Fitting a nanobody to an HMA domain

A methionine on a strand of the target sits at the centre of this binding site, ringed by side chains of a nanobody (VHH). The target is an HMA domain-containing protein from Coriobacteriia, and the sequence shown may be just one domain of it. All structures here are computer models, and all outcomes are predicted from them rather than measured.

Target sequence: MTVETLKVTGMHCPKCTARVEKAVGVLDGVMGVAADFEADKVELTYDGQPSTLAAVKAAIAAEDFVVEK

Starting nanobody: QVQLQESGGGLVQAGGSLRLSCTYSGQTSGILSFGWFRQAPGKERETVATIKVATDKIQYADAVKGRFTISRDNAKDTVYLEMNSLKPEDTAVYYCASVQPGPSSSLEENWGQGTQVTVSS

Here is the predicted structure of the unmutated complex.
Amino acid sequence: MTVETLKVTGMHCPKCTARVEKAVGVLDGVMGVAADFEADKVELTYDGQPSTLAAVKAAIAAEDFVVEK
Amino acid sequence: QVQLQESGGGLVQAGGSLRLSCTYSGQTSGILSFGWFRQAPGKERETVATIKVATDKIQYADAVKGRFTISRDNAKDTVYLEMNSLKPEDTAVYYCASVQPGPSSSLEENWGQGTQVTVSS
Repeated sequence: MTVETLKVTGMHCPKCTARVEKAVGVLDGVMGVAADFEADKVELTYDGQPSTLAAVKAAIAAEDFVVEK
Repeated sequence: QVQLQESGGGLVQAGGSLRLSCTYSGQTSGILSFGWFRQAPGKERETVATIKVATDKIQYADAVKGRFTISRDNAKDTVYLEMNSLKPEDTAVYYCASVQPGPSSSLEENWGQGTQVTVSS
């Protein structure tokens, strides 16, 4: 398992973090996701494949949040 | 504060079957996923099978598709790995793991101690 912490801005409430967690949590290769709007972060446990990470970032962006580098 | 205990490993001839069990205990209500992993001598640990708790969605590694089955029995607090048509290349230590929320919106991983599976040719 690989752990990644993403900086994600635009989340301002628990509804925002719930949307991220649902959208990311259903993706293939993702074992866990936890979003924190106070810290502007999304913590991810996944299979370590670059394609999985790319899908995670795309899913977050599709919810209209900003994934920073 | 999740504890995992694997059992059911052993020595089996090629073509044989084993069922591994992973009993979980502790603060288990928040678990997001369970997985079976394996590590052969001199190799990196690899994913074998995973199951998401909320959806029961399962993924298998390509090498085990059609031969292995992951399942859960919530009444027994147990995750299984049924392994059929075993091959010598399946020889490894098999680990059970869980992923759940931790403090400060973190994720925690818990791992069992592993169970040896040896497939003789």

Numbering runs sequentially along each chain, not by an antibody scheme. Target residues are marked as such, and all others belong to the binder.

At the start, target Met31 is surrounded by Ser33, Thr50 and Val99, from the binding loops CDR1, CDR2 and CDR3 respectively, and by framework Phe37. To one side, Lys52 and Gln59 meet a helix end and loop of the target. To the other, Leu107 lies across its strands. Each trial makes one or more replacements in the parent, the best design so far.

Trial 1. Does Leu32Gln/Ser105His/Ser106Thr do anything to binding at all?

Prediction: Yes, it strengthens modelled binding. In CDR1, Leu32 only grazes the target, whereas the amide of Gln32 hydrogen-bonds to the backbone of target Val33. In CDR3, His105 rests against target Asp36 as serine did, and Thr106 makes firmer contact with target Glu43. Either new contact could help, but the credit cannot be divided. All three replacements are carried forward.

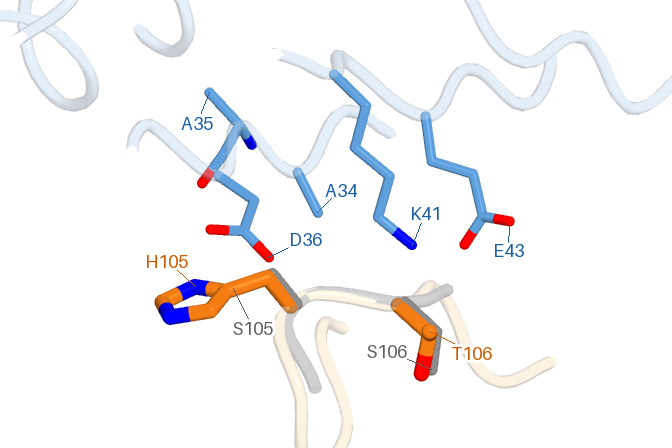
Ser105His/Ser106Thr near target Asp36 and Glu43, with old side chains in gray, new ones in orange and target residues in blue. In every panel, a dashed line is a polar contact in that particular model; some don't hold up in repeat predictions, and the text doesn't count them.

Trial 2. In what direction, if any, would Gln32Asp/Ser33Phe move binding?

Prediction: Sharply downward in the model. These CDR1 positions lose their hydrogen bonds to the backbone of target Val33 and Met31. Phe33 still touches the methionine, but Thr50 no longer does, and Val99 and Leu107 leave target Thr45. The ring may be too bulky for a close approach. The parent stays.

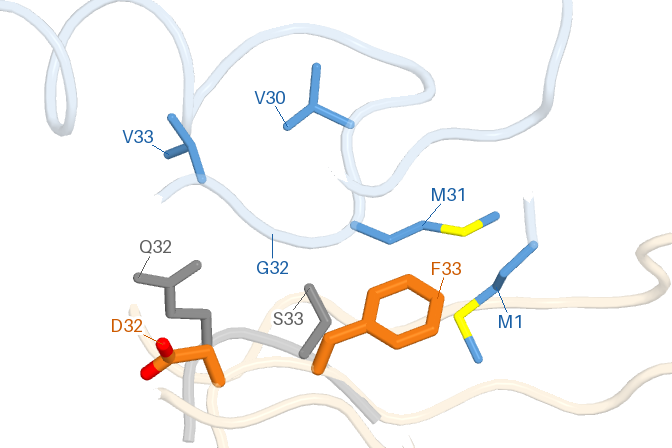
Gln32Asp/Ser33Phe beside target Met31, Gly32 and Val33.

Trial 3. Gain, loss or no change from Pro101Lys?

Prediction: Gain. Pro101 in CDR3 has no steady partner, while Lys101 reaches target Ala34 and Glu21 and forms a salt bridge with the glutamate. Pairing a long, positive side chain with this acid probably explains the improvement, even though Leu107 loses touch with target Thr45. Lys101 joins the parent.

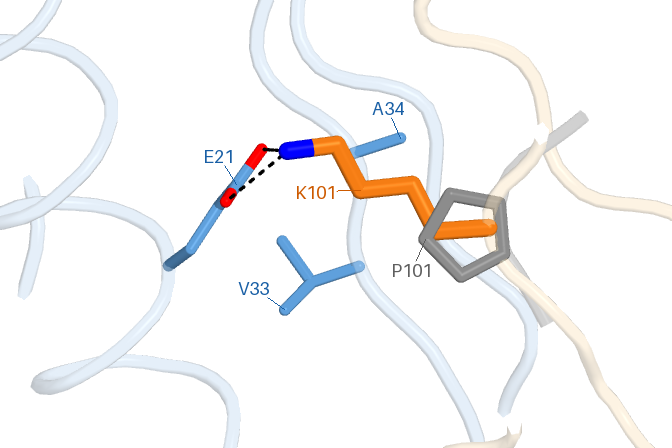
Pro101Lys with target Glu21, Val33 and Ala34.

Trial 4. How would Gly35Ala/Thr55Ile/Thr106Gly affect complex formation?

Prediction: Complex formation is expected to be disfavoured. Ile55 in CDR2 settles against target Val26, but Ala35 in CDR1 finds no lasting contact. Gly106 has no side chain to lean on target Glu43, and the neighbouring Leu107 loses its backbone hydrogen bond to that residue. A more flexible CDR3 is one possible cause. Nothing is kept.

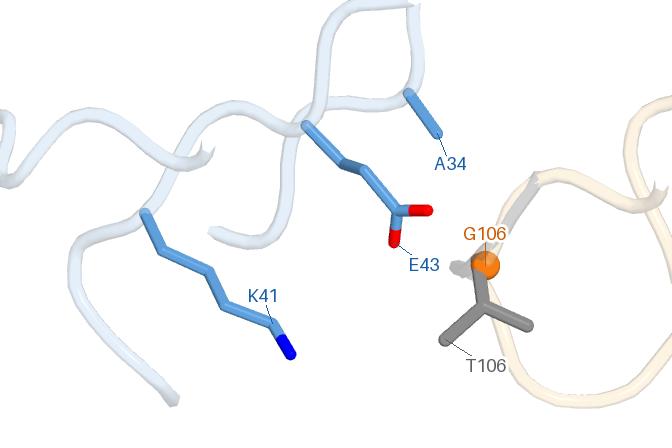
Thr106Gly near target Ala34, Lys41 and Glu43.

Trial 5. Does Ala97Trp/Thr106Tyr make any difference to binding?

Prediction: Yes, it weakens predicted binding. At the base of CDR3, Ala97 only brushes target Met1, whereas Trp97 presses on target Met1 and Met31. However, Val99 loses target Met1, Gln59 leaves target Asp28 and Gly29, and Tyr106 hardly engages target Glu43. The added bulk seems to displace existing contacts, and the parent is retained.

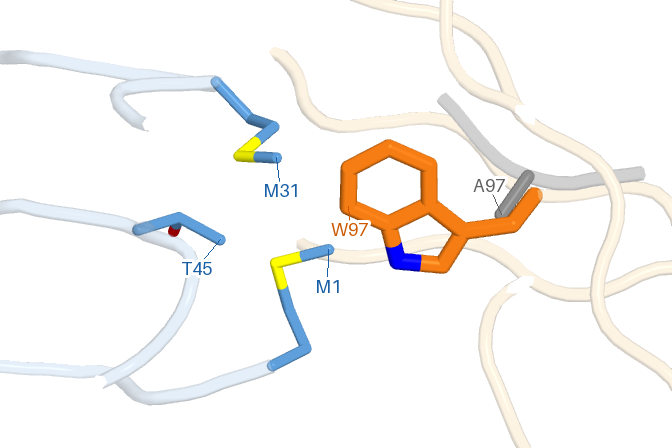
Ala97Trp with target Met1, Met31 and Thr45.

Trial 6. Which way, if any, does Thr106Met/Leu107Gly shift binding?

Prediction: Downward, as computed. Leu107 covers target Gly32, Val33, Ala34, Glu43 and Leu44, and glycine keeps only the backbone hydrogen bond to the glutamate. Met106 also makes less contact with target Glu43 than threonine does. Uncovering this strand surface is a likely cost, although the two replacements are not separated. Both are dropped.

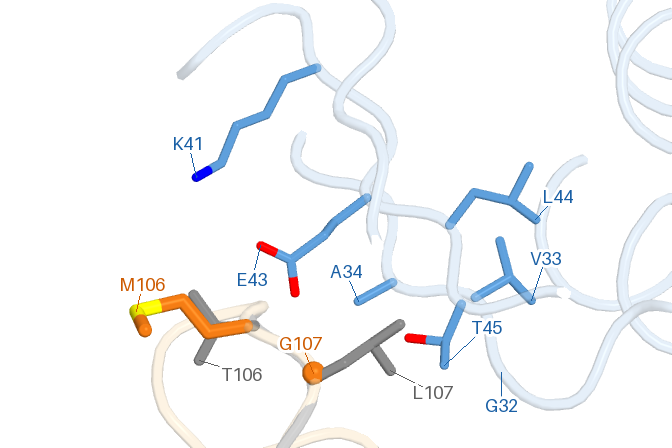
Thr106Met/Leu107Gly by the target strands carrying Val33, Ala34, Glu43 and Leu44.

Trial 7. Is Gly35Phe a gain, a loss or no change?

Prediction: A large loss. Gly35 lies just within reach of target Met31, and the new ring contacts both target Met1 and Met31. Aromatic rings often suit methionine, but here Thr50 loses target Met31 and Gln59 loses target Asp28 and Gly29. As a lone replacement, this suggests that position 35 lacks room for a ring. Glycine stays.

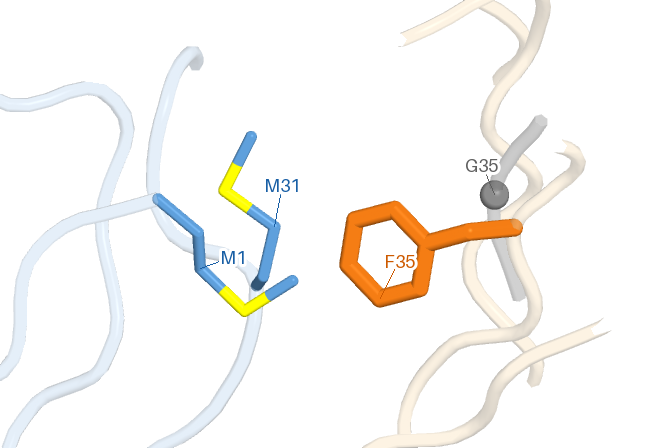
Gly35Phe beside target Met1 and Met31.

Trial 8. What does Ser33Tyr/Lys52Met do to complex formation?

Prediction: The modelled complex is strongly disfavoured. Lys52 in CDR2 hydrogen-bonds to the backbone of target Gly25, Leu27 and Val30, where carbonyls at a helix end would suit its positive amino group. Methionine keeps the contact with target Val26 but cannot donate these bonds. Tyr33 reaches target Met1 yet forfeits the bond to the backbone of target Met31, and the Thr50 and Gln59 contacts also go. The parent stands.

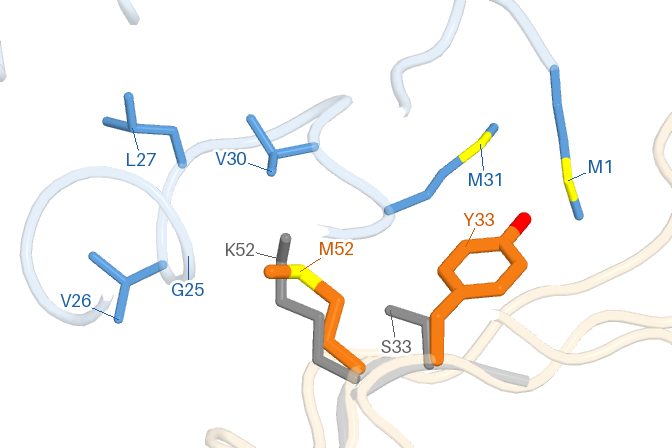
Ser33Tyr/Lys52Met near target Gly25, Val26, Leu27, Val30 and Met31.

Trial 9. Does Lys52Ile/Val99Leu/Thr106His alter binding at all?

Prediction: Yes, it greatly weakens computed binding. Ile52 touches target Met31 but makes none of lysine's hydrogen bonds, and Gln59 again leaves the target loop. Leu99 loses target Met1, and Leu107 loses target Leu44. A hydrogen bond from His106 to target Glu43 does not rescue the design. Removal of Lys52, shared with trial 8, is a plausible contributor. None is carried forward.

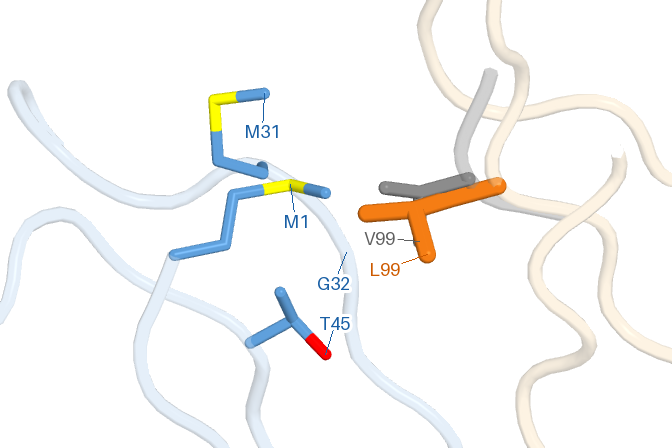
Val99Leu among target Met1, Met31, Gly32 and Thr45.

Trial 10. In what direction, if any, would His105Asn move binding?

Prediction: No clear direction; modelled binding stays about level. Asparagine lies against target Asp36 just as histidine does, and Gln32 adds a contact with target Gly32. The histidine ring therefore seems dispensable here. The parent keeps His105.

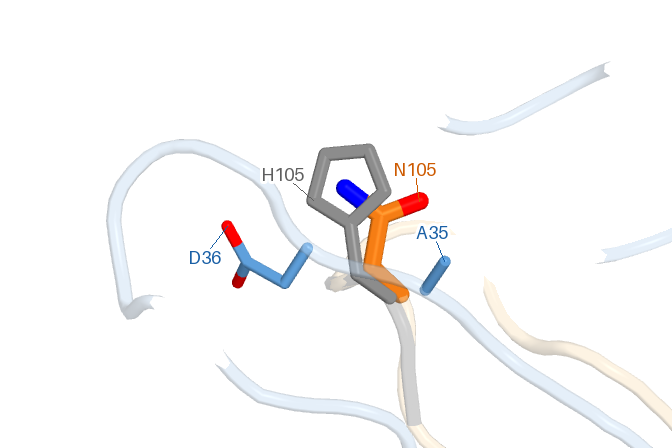
His105Asn next to target Ala35 and Asp36.

Trial 11. Gain, loss or no change from Asp56Gly/Gly102Leu?

Prediction: Gain. Neither position 56 in CDR2 nor position 102 in CDR3 holds a steady contact before or after, so the contacts do not explain this result. Altered loop shape or the removal of a negative charge might matter. Both replacements enter the parent.

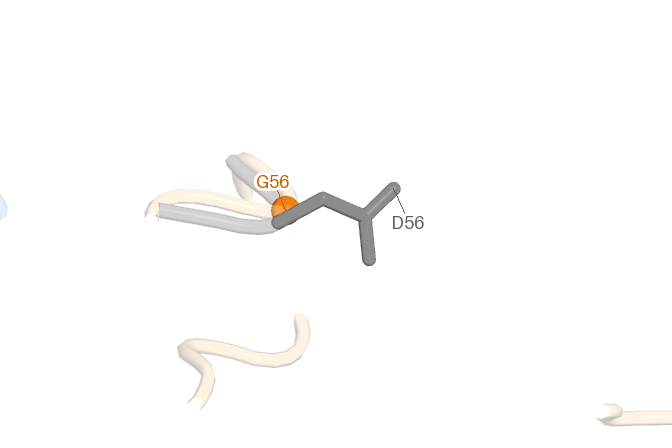
Asp56Gly, with no target residue near enough to be drawn.

Trial 12. How would complex formation respond to Gln100Arg/Glu109Thr?

Prediction: It is expected to be about the same. In CDR3, position 100 has no steady partner with either side chain, and Thr109 touches target Met1 as glutamate did. Leu107 regains target Thr45 while Val99 loses target Met1. Neither charge change creates a salt bridge, which may be why so little happens. The parent is unchanged.

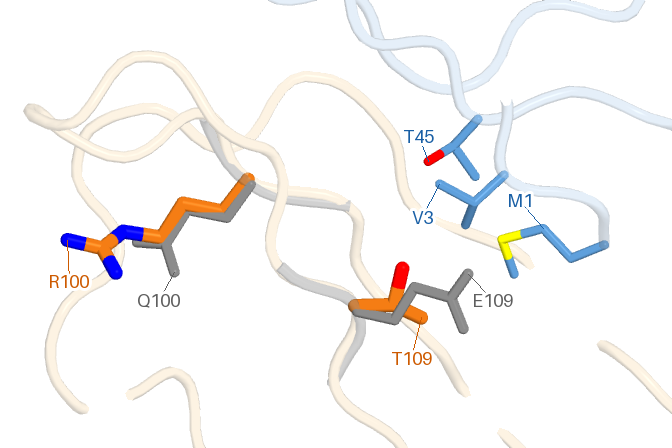
Gln100Arg/Glu109Thr with target Met1, Val3 and Thr45.

Trial 13. Does Phe34Tyr/Gly35Asp/Leu107Ile have any effect on binding?

Prediction: Yes, predicted binding is much weaker. Ile107 preserves leucine's contacts and adds target Thr45, so suspicion falls on CDR1. There, Tyr34 has no lasting contact, and Asp35 brings a charge close to the nonpolar target Met1 and Met31. Thr50 loses target Met31, and Lys52 slips from target Val26. A poorly accommodated aspartate would fit the crowding inferred in trial 7. All three are discarded.

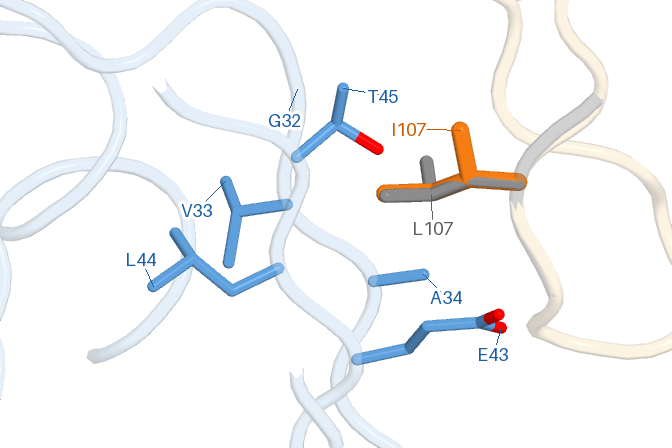
Leu107Ile by target Val33, Ala34, Glu43, Leu44 and Thr45.

Trial 14. Where, if anywhere, does Lys101Asp/His105Asn take binding?

Prediction: Downward in the model. Asp101 still touches target Ala34, but it puts a negative charge beside target Glu21 in place of the salt bridge. Asn105 keeps target Asp36 and is roughly neutral alone in trial 10, so the charge reversal is the probable cause. The parent stays.

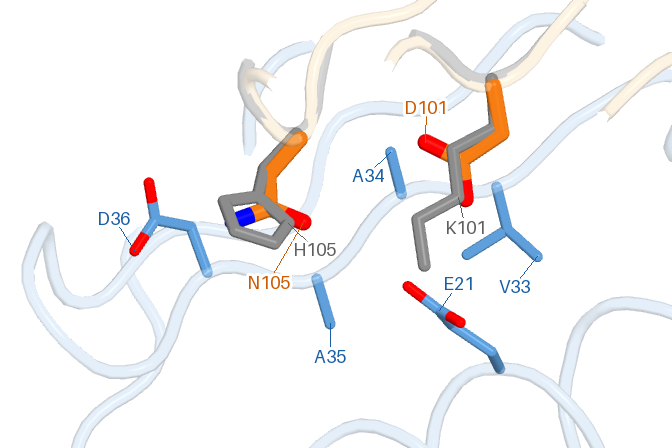
Lys101Asp/His105Asn near target Glu21, Ala34 and Asp36.

Trial 15. Does Val99Pro/His105Trp bring a gain, a loss or no change?

Prediction: A large loss. Pro99 trades target Met1 for target Gly32, while Trp105 extends beyond target Asp36 to target Phe37 and Glu38. These contacts do not account for so steep a fall. Proline restricts the backbone and might distort CDR3, but tryptophan's bulk could also be responsible. Neither is kept.

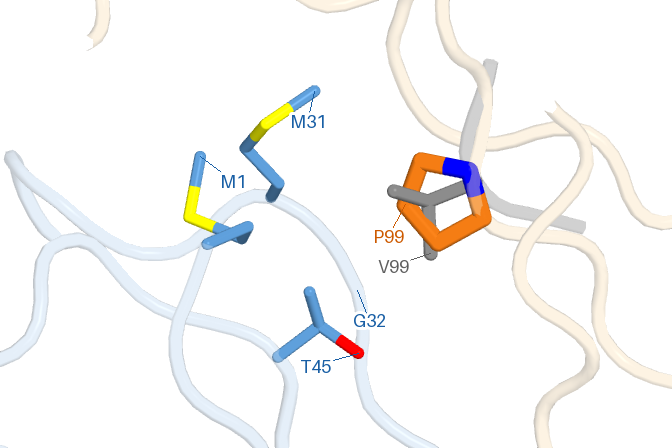
Val99Pro with target Met1, Met31, Gly32 and Thr45.

Trial 16. What is the outcome of Ser33Arg/Glu109Asp for complex formation?

Prediction: It is computed to be strongly disfavoured. Arg33 gives up serine's bond to target Met31 and bonds instead to the backbone of target Gly25 and Val30. Lys52 meanwhile loses target Val26, Leu27 and Val30, suggesting that two positive side chains compete for one site. Asp109 still touches target Met1, and Gln59 gains a hydrogen bond to target Asp28. The parent is retained.

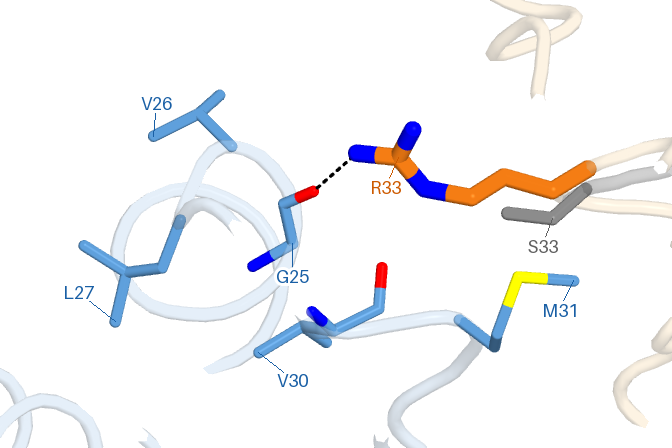
Ser33Arg beside target Gly25, Leu27, Val30 and Met31.

Trial 17. Does Ser33Arg/Gly35Thr do anything to binding?

Prediction: Yes, it greatly weakens expected binding. The nanobody cannot be placed reliably on the target, so no new contacts can be described. Both replacements enlarge small residues next to target Met31, making crowding a reasonable guess. Neither is adopted.

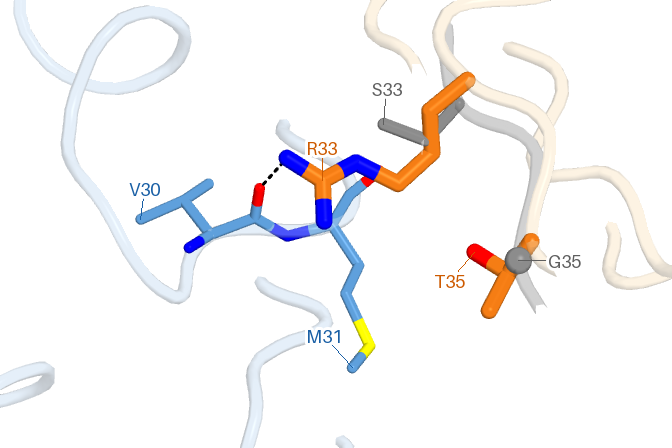
Ser33Arg/Gly35Thr with target Val30 and Met31.

Trial 18. Which way, if any, would Ser104Phe/Leu107Lys move binding?

Prediction: Downward, as modelled. Lys107 covers leucine's patch and adds a salt bridge with target Glu43 and a hydrogen bond to target Thr45, but lacks the backbone bond to the glutamate. Ser104 skims target Asp36, whereas Phe104 has no steady partner. Elsewhere some contacts appear, while Val99 loses target Met1 and Lys101 loses target Ala34. Partly burying a charge or exposing a ring may outweigh the additions. The parent stands.

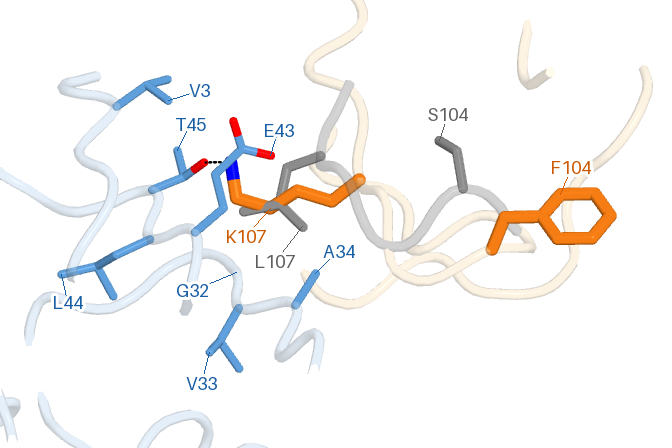
Ser104Phe/Leu107Lys near target Ala34, Glu43 and Thr45.

The best design overall comes from trial 11 and carries Leu32Gln/Asp56Gly/Pro101Lys/Gly102Leu/Ser105His/Ser106Thr. It is predicted to be far better than the starting nanobody, and its interface is modelled with confidence.

Final sequence: QVQLQESGGGLVQAGGSLRLSCTYSGQTSGIQSFGWFRQAPGKERETVATIKVATGKIQYADAVKGRFTISRDNAKDTVYLEMNSLKPEDTAVYYCASVQKLPSHTLEENWGQGTQVTVSS

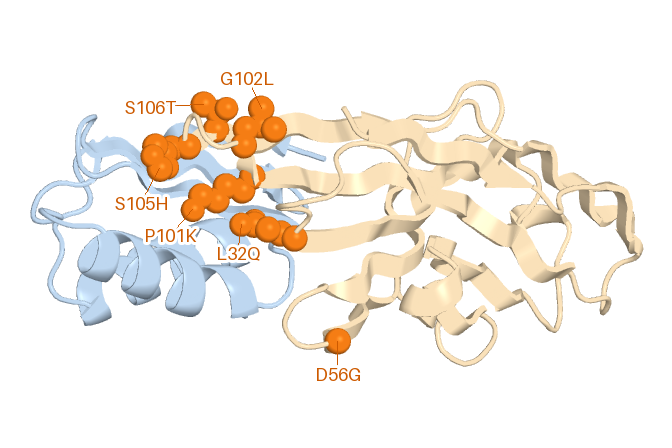
The whole final complex, with the target in pale blue, the binder in pale orange and side chains that differ from the start as orange spheres.

The predictions favour a close fit around target Met31 and Met1, supplied by Phe37, Thr50, Val99 and Trp111, with a small hydrogen-bonding serine at 33 and glycine at 35. Around this centre they favour side chains that donate hydrogen bonds to the target backbone: Lys52 at the helix end, Gln59 at the loop and Gln32 at the strand. In CDR3 they favour a positive residue at 101 facing target Glu21, threonine at 106, and an aliphatic side chain such as leucine at 107, with its backbone bond to target Glu43 intact. Gly56 and Leu102 help as a pair for reasons the contacts do not reveal, while Asn105 and Thr109 appear tolerated.

The predictions argue against larger residues at 33 or 35, nonpolar substitutes for Lys52, an acid at 101, and glycine or lysine at 107, although most of these lessons rest on combined replacements. On this target, a new contact seldom seems worth having if it costs the existing backbone hydrogen bonds.